# Substitutions in a nanobody designed against Pedobacter hemoglobin

Target, hemoglobin from Pedobacter (possibly a single domain): MNLNLKITLPEDFKILCDLFQVTPEEIINKFINRVSFPFYYSRPDGNERWATLFFLNEISEGNPSVQAELPLHEPFMDALAEVVFKHLDIGNKNVEKAELAGRMVMKKWHKHILAERKK

Starting nanobody, numbered sequentially along the chain: QVQLVESGGGLVQAGGSLRLSCTASGRTDRIFEMAWFRQAPGKEREFLATVMISSGAAYYMDSVKGRFTISRDKGKNTVYLQMDSLKPEDTAVYYCTAFLFGGNRFPYWGQGTQVTVSS

In silico complex, binder last:
Amino acid sequence: MNLNLKITLPEDFKILCDLFQVTPEEIINKFINRVSFPFYYSRPDGNERWATLFFLNEISEGNPSVQAELPLHEPFMDALAEVVFKHLDIGNKNVEKAELAGRMVMKKWHKHILAERKK
Amino acid sequence: QVQLVESGGGLVQAGGSLRLSCTASGRTDRIFEMAWFRQAPGKEREFLATVMISSGAAYYMDSVKGRFTISRDKGKNTVYLQMDSLKPEDTAVYYCTAFLFGGNRFPYWGQGTQVTVSS
């Protein structure tokens, strides 16, 4: 999804980027590209899971609607993990193929939840 | 808040077996995945296996595949690591970890349990 967003960069963040010689765009893109269950499950050692865990923490804290809907999400999370794990097991541990398989589950998950909310 | 307690470590002869347990307490309803790692002296922590709590879907690193089995008991908030055909190279402190909705941005860790395999 391509969106034009206007974000006011906090001064502390701009300074930190300058100090370590990275652009705000680079760091923001690294984060949003790593918020992904397919990315998460294809890297089971946990070293690259930090962005998704941060996202899950921020959306779950004090949000009753997320907690109420967890039973609807669990079967899809399970199916996603199974598909990704299977591709890691059977194949040549091709992370990209495992992620693609996970993304197919993400599409089904998305479609199903949106349909449930319209009822 | 989740606490993890590992148990079942000890001294065993090469070729022997051990079964490790990890019991979670606290906000365990938020746990969706648990995993085992190990760390030998002077080495980096090594991921071994992971299991989805709801479905039991699991993944193993090649170094332990076929020798180790991860399993869970949903009713007791407990995961197990059955370790068969143990080798001196398996000597390490074994750690359990958990991944949660709305937990810490980093995984929770237990205190570890020592496994020593003698030749």

All structures and effects on binding described here were computed, not measured.

## CDR2 and neighbouring loops

The first mutant, with asparagine in place of nanobody Ser54, was predicted to be tolerated. Serine had hydrogen-bonded to target Asp78, whereas asparagine only grazed Asp78 and Glu74, so that bond appeared dispensable here. The starting design was retained.

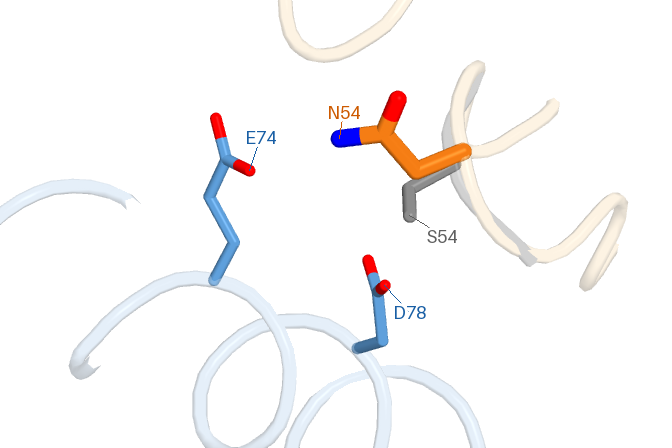
Asparagine in place of Ser54 near target Glu74 and Asp78, with the old side chain gray, the new one orange and target residues blue. In every panel, a dashed line is a polar contact in that particular model; the text goes by what most predictions agree on, which may be fewer bonds.

Predicted binding was weaker with tyrosine in place of Phe101, serine in place of Gly103 and Pro107, and proline in place of Asn104. Phe101 had rested on the target's hydrophobic Leu56, Leu70 and Met77. This CDR3 mutant could not be placed reliably, leaving the cause unresolved.

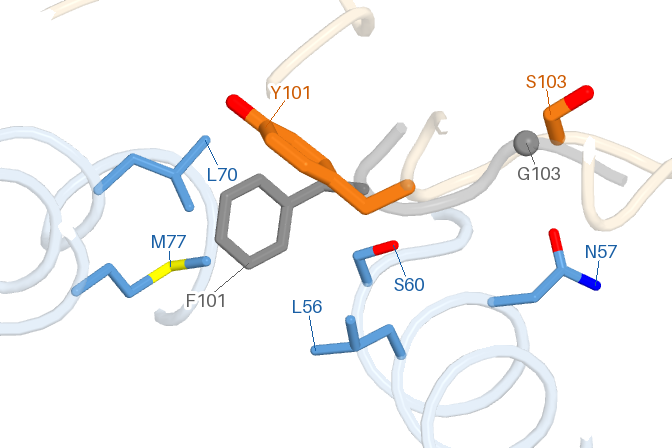
Tyrosine in place of Phe101 and serine in place of Gly103, with target Leu56, Asn57, Leu70 and Met77.

Isoleucine in place of Ala57 was predicted to be advantageous. Alanine had reached only target Glu82, while isoleucine also met Asp78 and Phe85, probably covering more of this helix with its larger nonpolar side chain. This mutant became the best design so far.

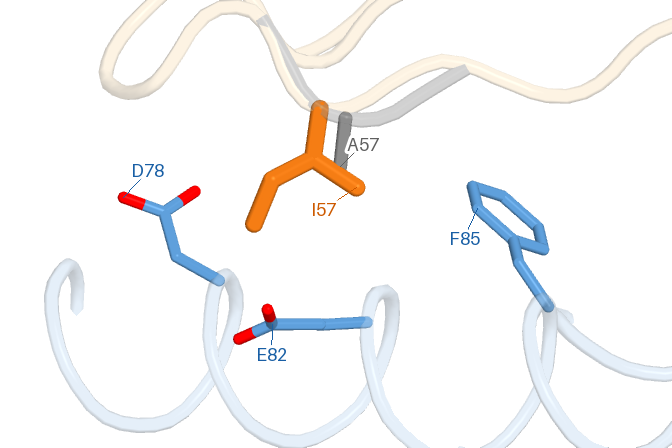
Isoleucine in place of Ala57, with target Asp78, Glu82 and Phe85.

With isoleucine in place of Asp29, glutamine in place of Met52 and tyrosine in place of Phe99, predicted binding was stronger again. Gln52 preserved methionine's packing against target Tyr41 and Ala81 and added hydrogen bonds to Tyr41 and Asp78. Tyr99 added target Tyr40 to its contacts with Arg49 and Leu53, while Ile29 made no lasting contact. Their contributions were not separated, and all were carried forward.

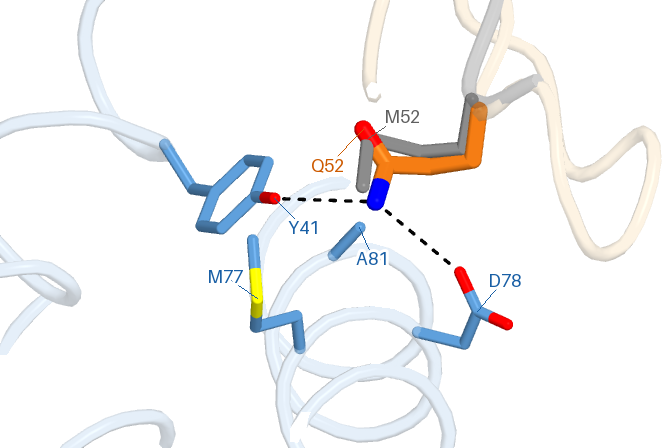
Glutamine in place of Met52, with target Tyr41, Asp78 and Ala81.

Arginine in place of Ser55, histidine in place of Ile57 and asparagine in place of Phe101 were together predicted to be severely damaging. No dependable complex emerged. Losing Ser55's hydrogen bond to target Asp78, or the nonpolar packing of the other two residues, may have contributed.

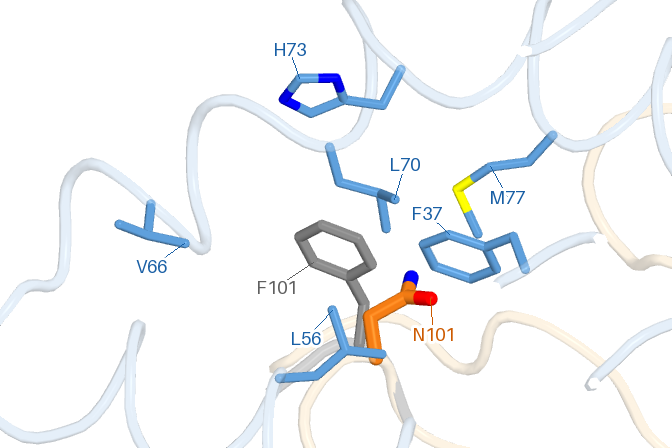
Asparagine in place of Phe101, overlaid on the earlier design's pose, with target Leu56, Leu70 and Met77.

## CDR3 and the CDR1 and CDR2 contacts

Serine in place of Arg105 left predicted binding essentially unchanged. Arginine had lain against target Phe54 and Asn57 and formed a salt bridge with Glu58. Serine kept only the Phe54 contact, suggesting that the bridge added little. The substitution was not adopted.

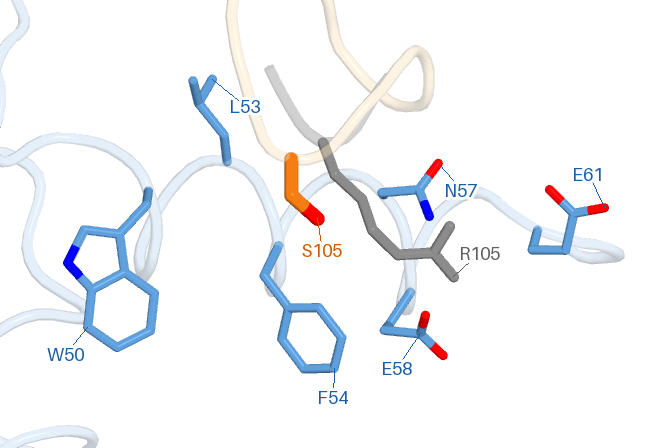
Serine in place of Arg105, with target Phe54, Asn57 and Glu58.

A mutant with leucine in place of Phe32, serine in place of Ile57 and glycine in place of Arg105 was predicted to bind more weakly than the best design so far. Leu32 kept target Met77 but lost Tyr40, Ser57 retained only Glu82, and Gly105 merely brushed the surface. Smaller side chains plausibly left the interface less well filled.

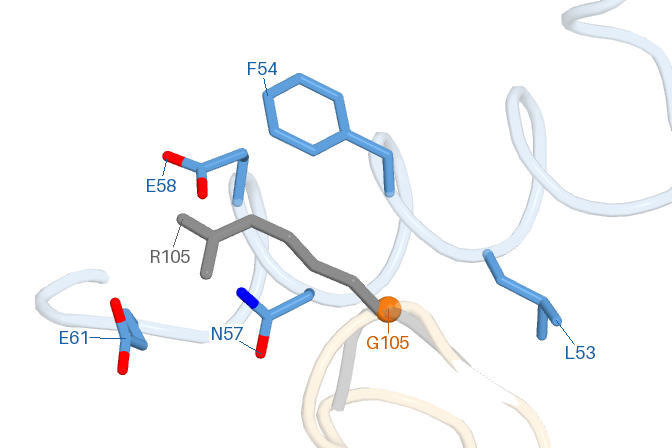
Glycine in place of Arg105, with target Phe54, Asn57 and Glu58.

Asparagine in place of Arg30, combined with leucine in place of Phe32 and serine in place of Ile57, was also predicted to be damaging. Asn30 hydrogen-bonded to target Gln67, against which arginine had packed. However, Leu32 again missed target Tyr40 and Ser57 scarcely reached the helix, pointing to the substitutions shared with the previous mutant.

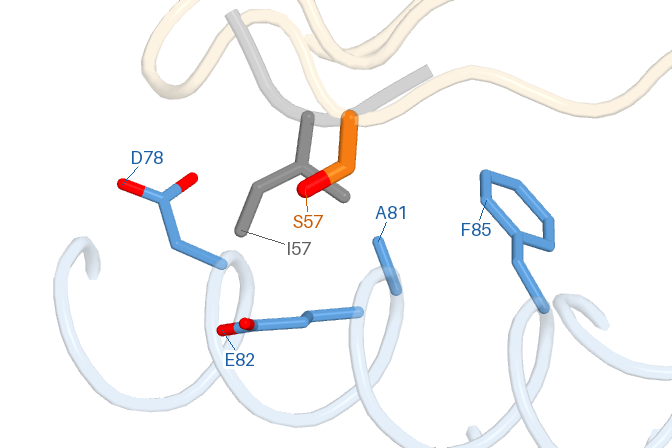
Serine in place of Ile57, with target Asp78, Glu82 and Phe85.

Glutamine in place of Ala58 and Gly102, with alanine in place of Gly103, weakened predicted binding. All three positions had been marginal contacts. Gln102 now met target Ser60 and the Ala103 backbone bonded to Asn57, but nanobody Arg105 lost its packing and Ser55 its hydrogen bond. The glycines may have permitted a better loop conformation.

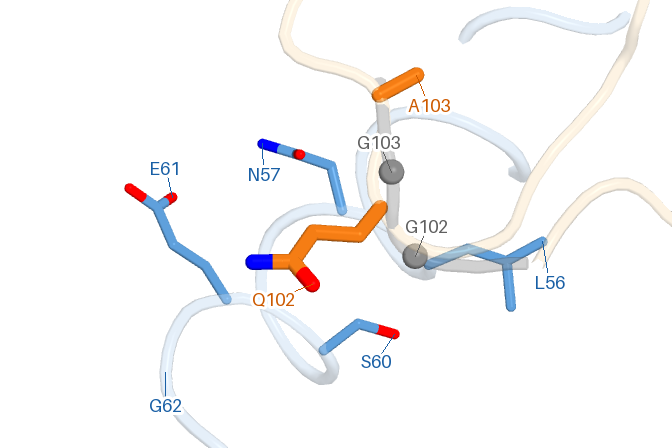
Glutamine in place of Gly102 and alanine in place of Gly103, with target Leu56, Asn57 and Ser60.

Threonine in place of Arg105 was predicted to be tolerated, and was not retained. Like serine, it kept target Phe54 and gave up Asn57 and Glu58, further evidence that this position needed no positive charge.

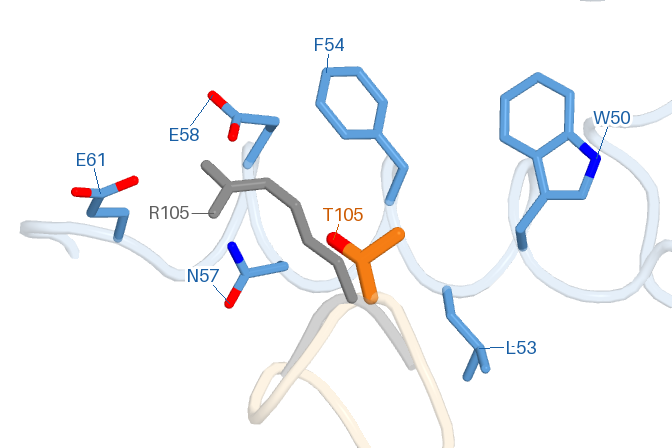
Threonine in place of Arg105, with target Phe54, Asn57 and Glu58.

Predicted binding changed little with phenylalanine in place of Gln52, serine in place of Ile57 and glycine in place of Arg105. Phe52 gave up glutamine's hydrogen bonds but extended its packing to target Tyr40 and Phe85, perhaps offsetting the reduced reach of Ser57 and Gly105. Unlike the earlier Ser57 mutants, this one also kept nanobody Phe32. The best design so far stood.

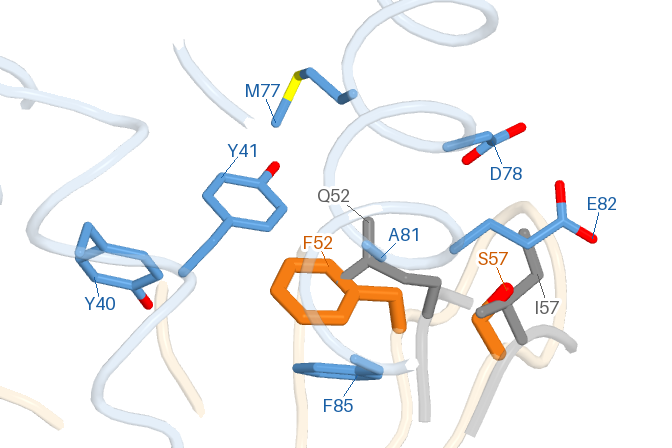
Phenylalanine in place of Gln52 and serine in place of Ile57, with target Tyr40, Tyr41, Ala81 and Phe85.

Glycine in place of Ser54 was predicted to be damaging. Serine's packing against target Glu74 and hydrogen bond to Asp78 disappeared, as did nanobody Ser55's bond and Ile57's contact with Asp78. Since asparagine had been tolerated without the hydrogen bond, glycine's flexibility may have unsettled the surrounding loop.

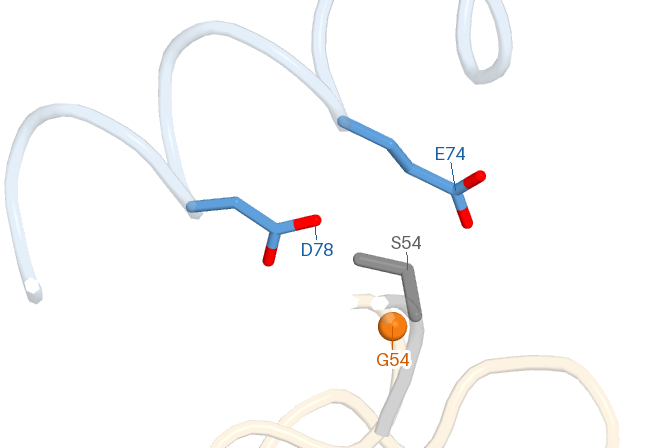
Glycine in place of Ser54, with target Glu74 and Asp78.

Aspartate in place of Ile29, glycine in place of Asn104, serine in place of Arg105 and glutamine in place of Phe106 together gave stronger predicted binding. The restored Asp29 hydrogen-bonded to target Gln67, and the Gly104 backbone bonded to Asn57, which asparagine had only skimmed. Gln106 stayed peripheral. Ser105 alone had been neutral, so the new hydrogen bonds were plausible contributors. This became the best design so far.

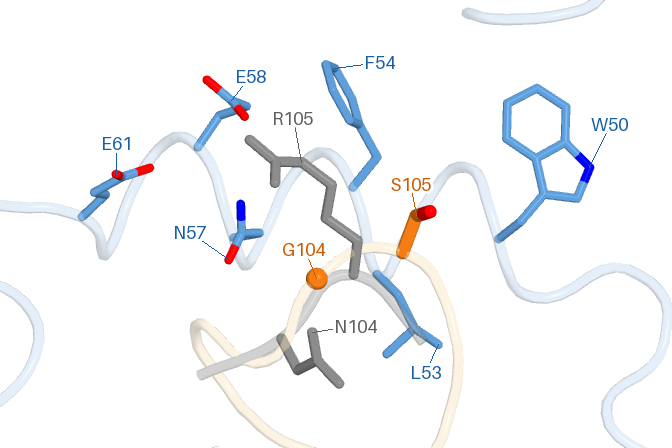
Serine in place of Arg105 and glycine in place of Asn104, with target Phe54, Asn57 and Glu58.

## Aromatic contacts and their surroundings

Predicted binding was much weaker with leucine in place of Tyr99, tyrosine in place of Phe101 and glycine in place of Ser105. Leu99 kept target Leu53 but lost Tyr40 and Arg49, Tyr101 lost Leu56, and Gly105 lost Phe54. The shorter leucine and an added hydroxyl beside a hydrophobic patch may both have fitted poorly.

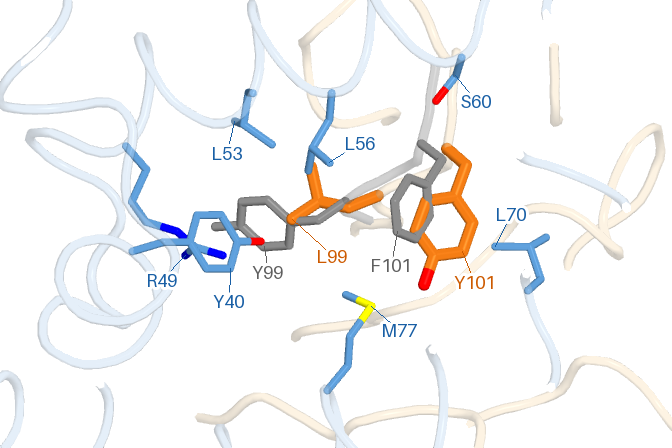
Tyrosine in place of Phe101 and leucine in place of Tyr99, with target Tyr40, Arg49, Leu53 and Leu56.

Leucine in place of Arg30, histidine in place of Ser55, tryptophan in place of Ala58 and methionine in place of Gln106 were jointly predicted to be damaging. Leu30 still touched target Gln67 but could not reproduce arginine's hydrogen bond. His55 preserved the bond to target Asp78, and Trp58 and Met106 remained marginal, so the contacts offered only a partial explanation.

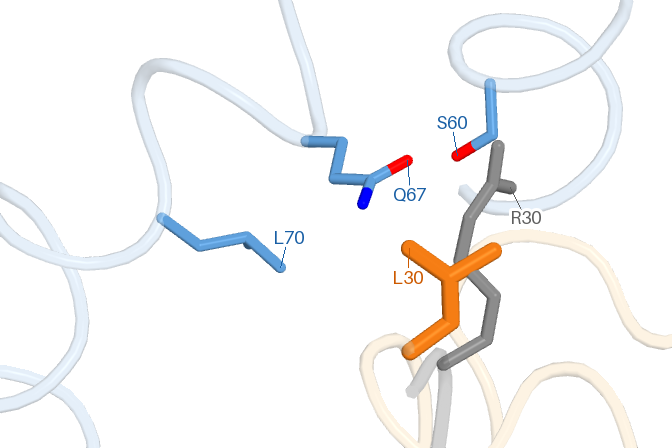
Leucine in place of Arg30, with target Ser60, Gln67 and Leu70.

A mutant carrying valine in place of Phe32 and Ser105, proline in place of Ser54 and alanine in place of Tyr59 had far weaker predicted binding. Tyr59 had spanned target Pro44, Phe85, Leu88 and Asp89 and hydrogen-bonded to Lys93; alanine reached only Phe85. Val32 and Pro54 largely lost contact, although Val105 kept target Phe54. Removing two well-packed rings probably accounted for much of the decline.

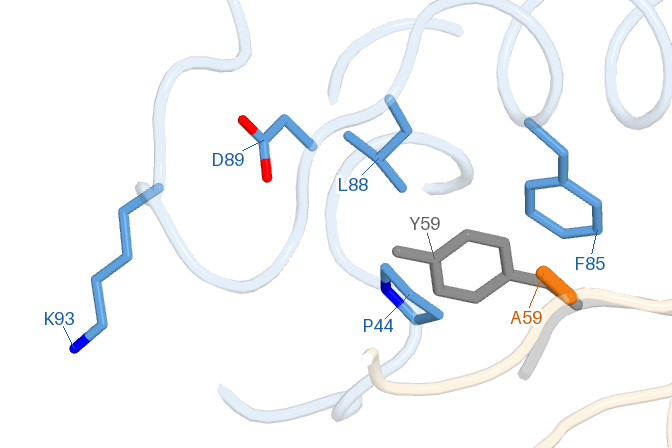
Alanine in place of Tyr59, with target Pro44, Phe85, Leu88, Asp89 and Lys93.

Arginine in place of Tyr99, leucine in place of Phe101 and serine in place of Pro107 were predicted to be highly damaging in combination. Arg99 lost target Tyr40 and brought positive charge close to Arg49, a likely repulsion. Leu101 kept target Leu56 but not Leu70 or Met77, and Ser107 lost proline's faint contact with Leu53.

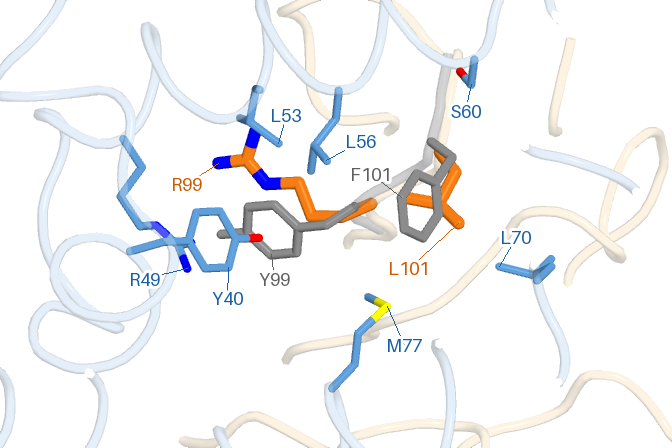
Leucine in place of Phe101 and arginine in place of Tyr99, with target Tyr40, Arg49, Leu70 and Met77.

## The resulting design and the target's preferences

The best design overall, with far stronger predicted binding than the start and a confidently modelled interface, was: QVQLVESGGGLVQAGGSLRLSCTASGRTDRIFEMAWFRQAPGKEREFLATVQISSGIAYYMDSVKGRFTISRDKGKNTVYLQMDSLKPEDTAVYYCTAYLFGGGSQPYWGQGTQVTVSS

It differed from the start by Gln52, Ile57, Tyr99, Gly104, Ser105 and Gln106.

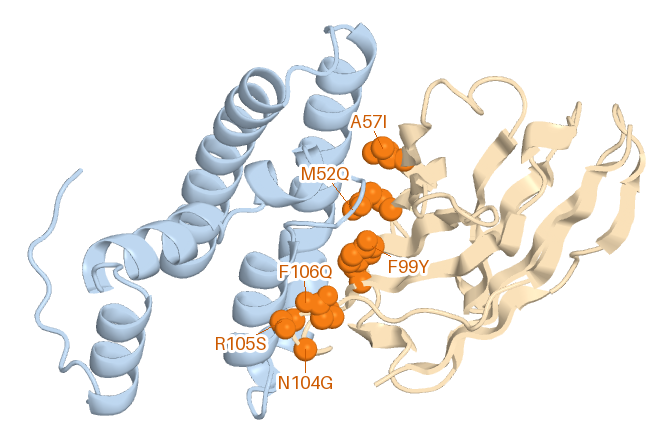
The whole final complex, with the target pale blue, the nanobody pale orange and side chains differing from the start as orange spheres.

The predictions favored aromatic side chains at the nanobody's main packing sites: Phe32 against target Tyr40 and Met77, Tyr59 against Pro44 and Phe85, Tyr99 against Tyr40, Arg49 and Leu53, and Phe101 against Leu56, Leu70 and Met77. Mutants that removed these rings fared worse, although each carried other substitutions too. The clearest individual predicted gain came from a larger nonpolar residue, Ile57, beside target Phe85.

Around this packing, the favored design offered polar partners: Gln52, Ser54 and Ser55 for target Asp78, Asp29 and Arg30 for Gln67, and the Gly104 backbone for Asn57. Nanobody Glu33, Asp62 and Lys65 paired with target Arg49, Lys93 and Asp89, respectively, but were never varied. Position 105 accepted arginine, serine or threonine.

The predictions argued against glycine at nanobody position 54 and, less directly, against positive charge near target Arg49, smaller or more polar residues at position 101, and replacing the glycines at 102 and 103.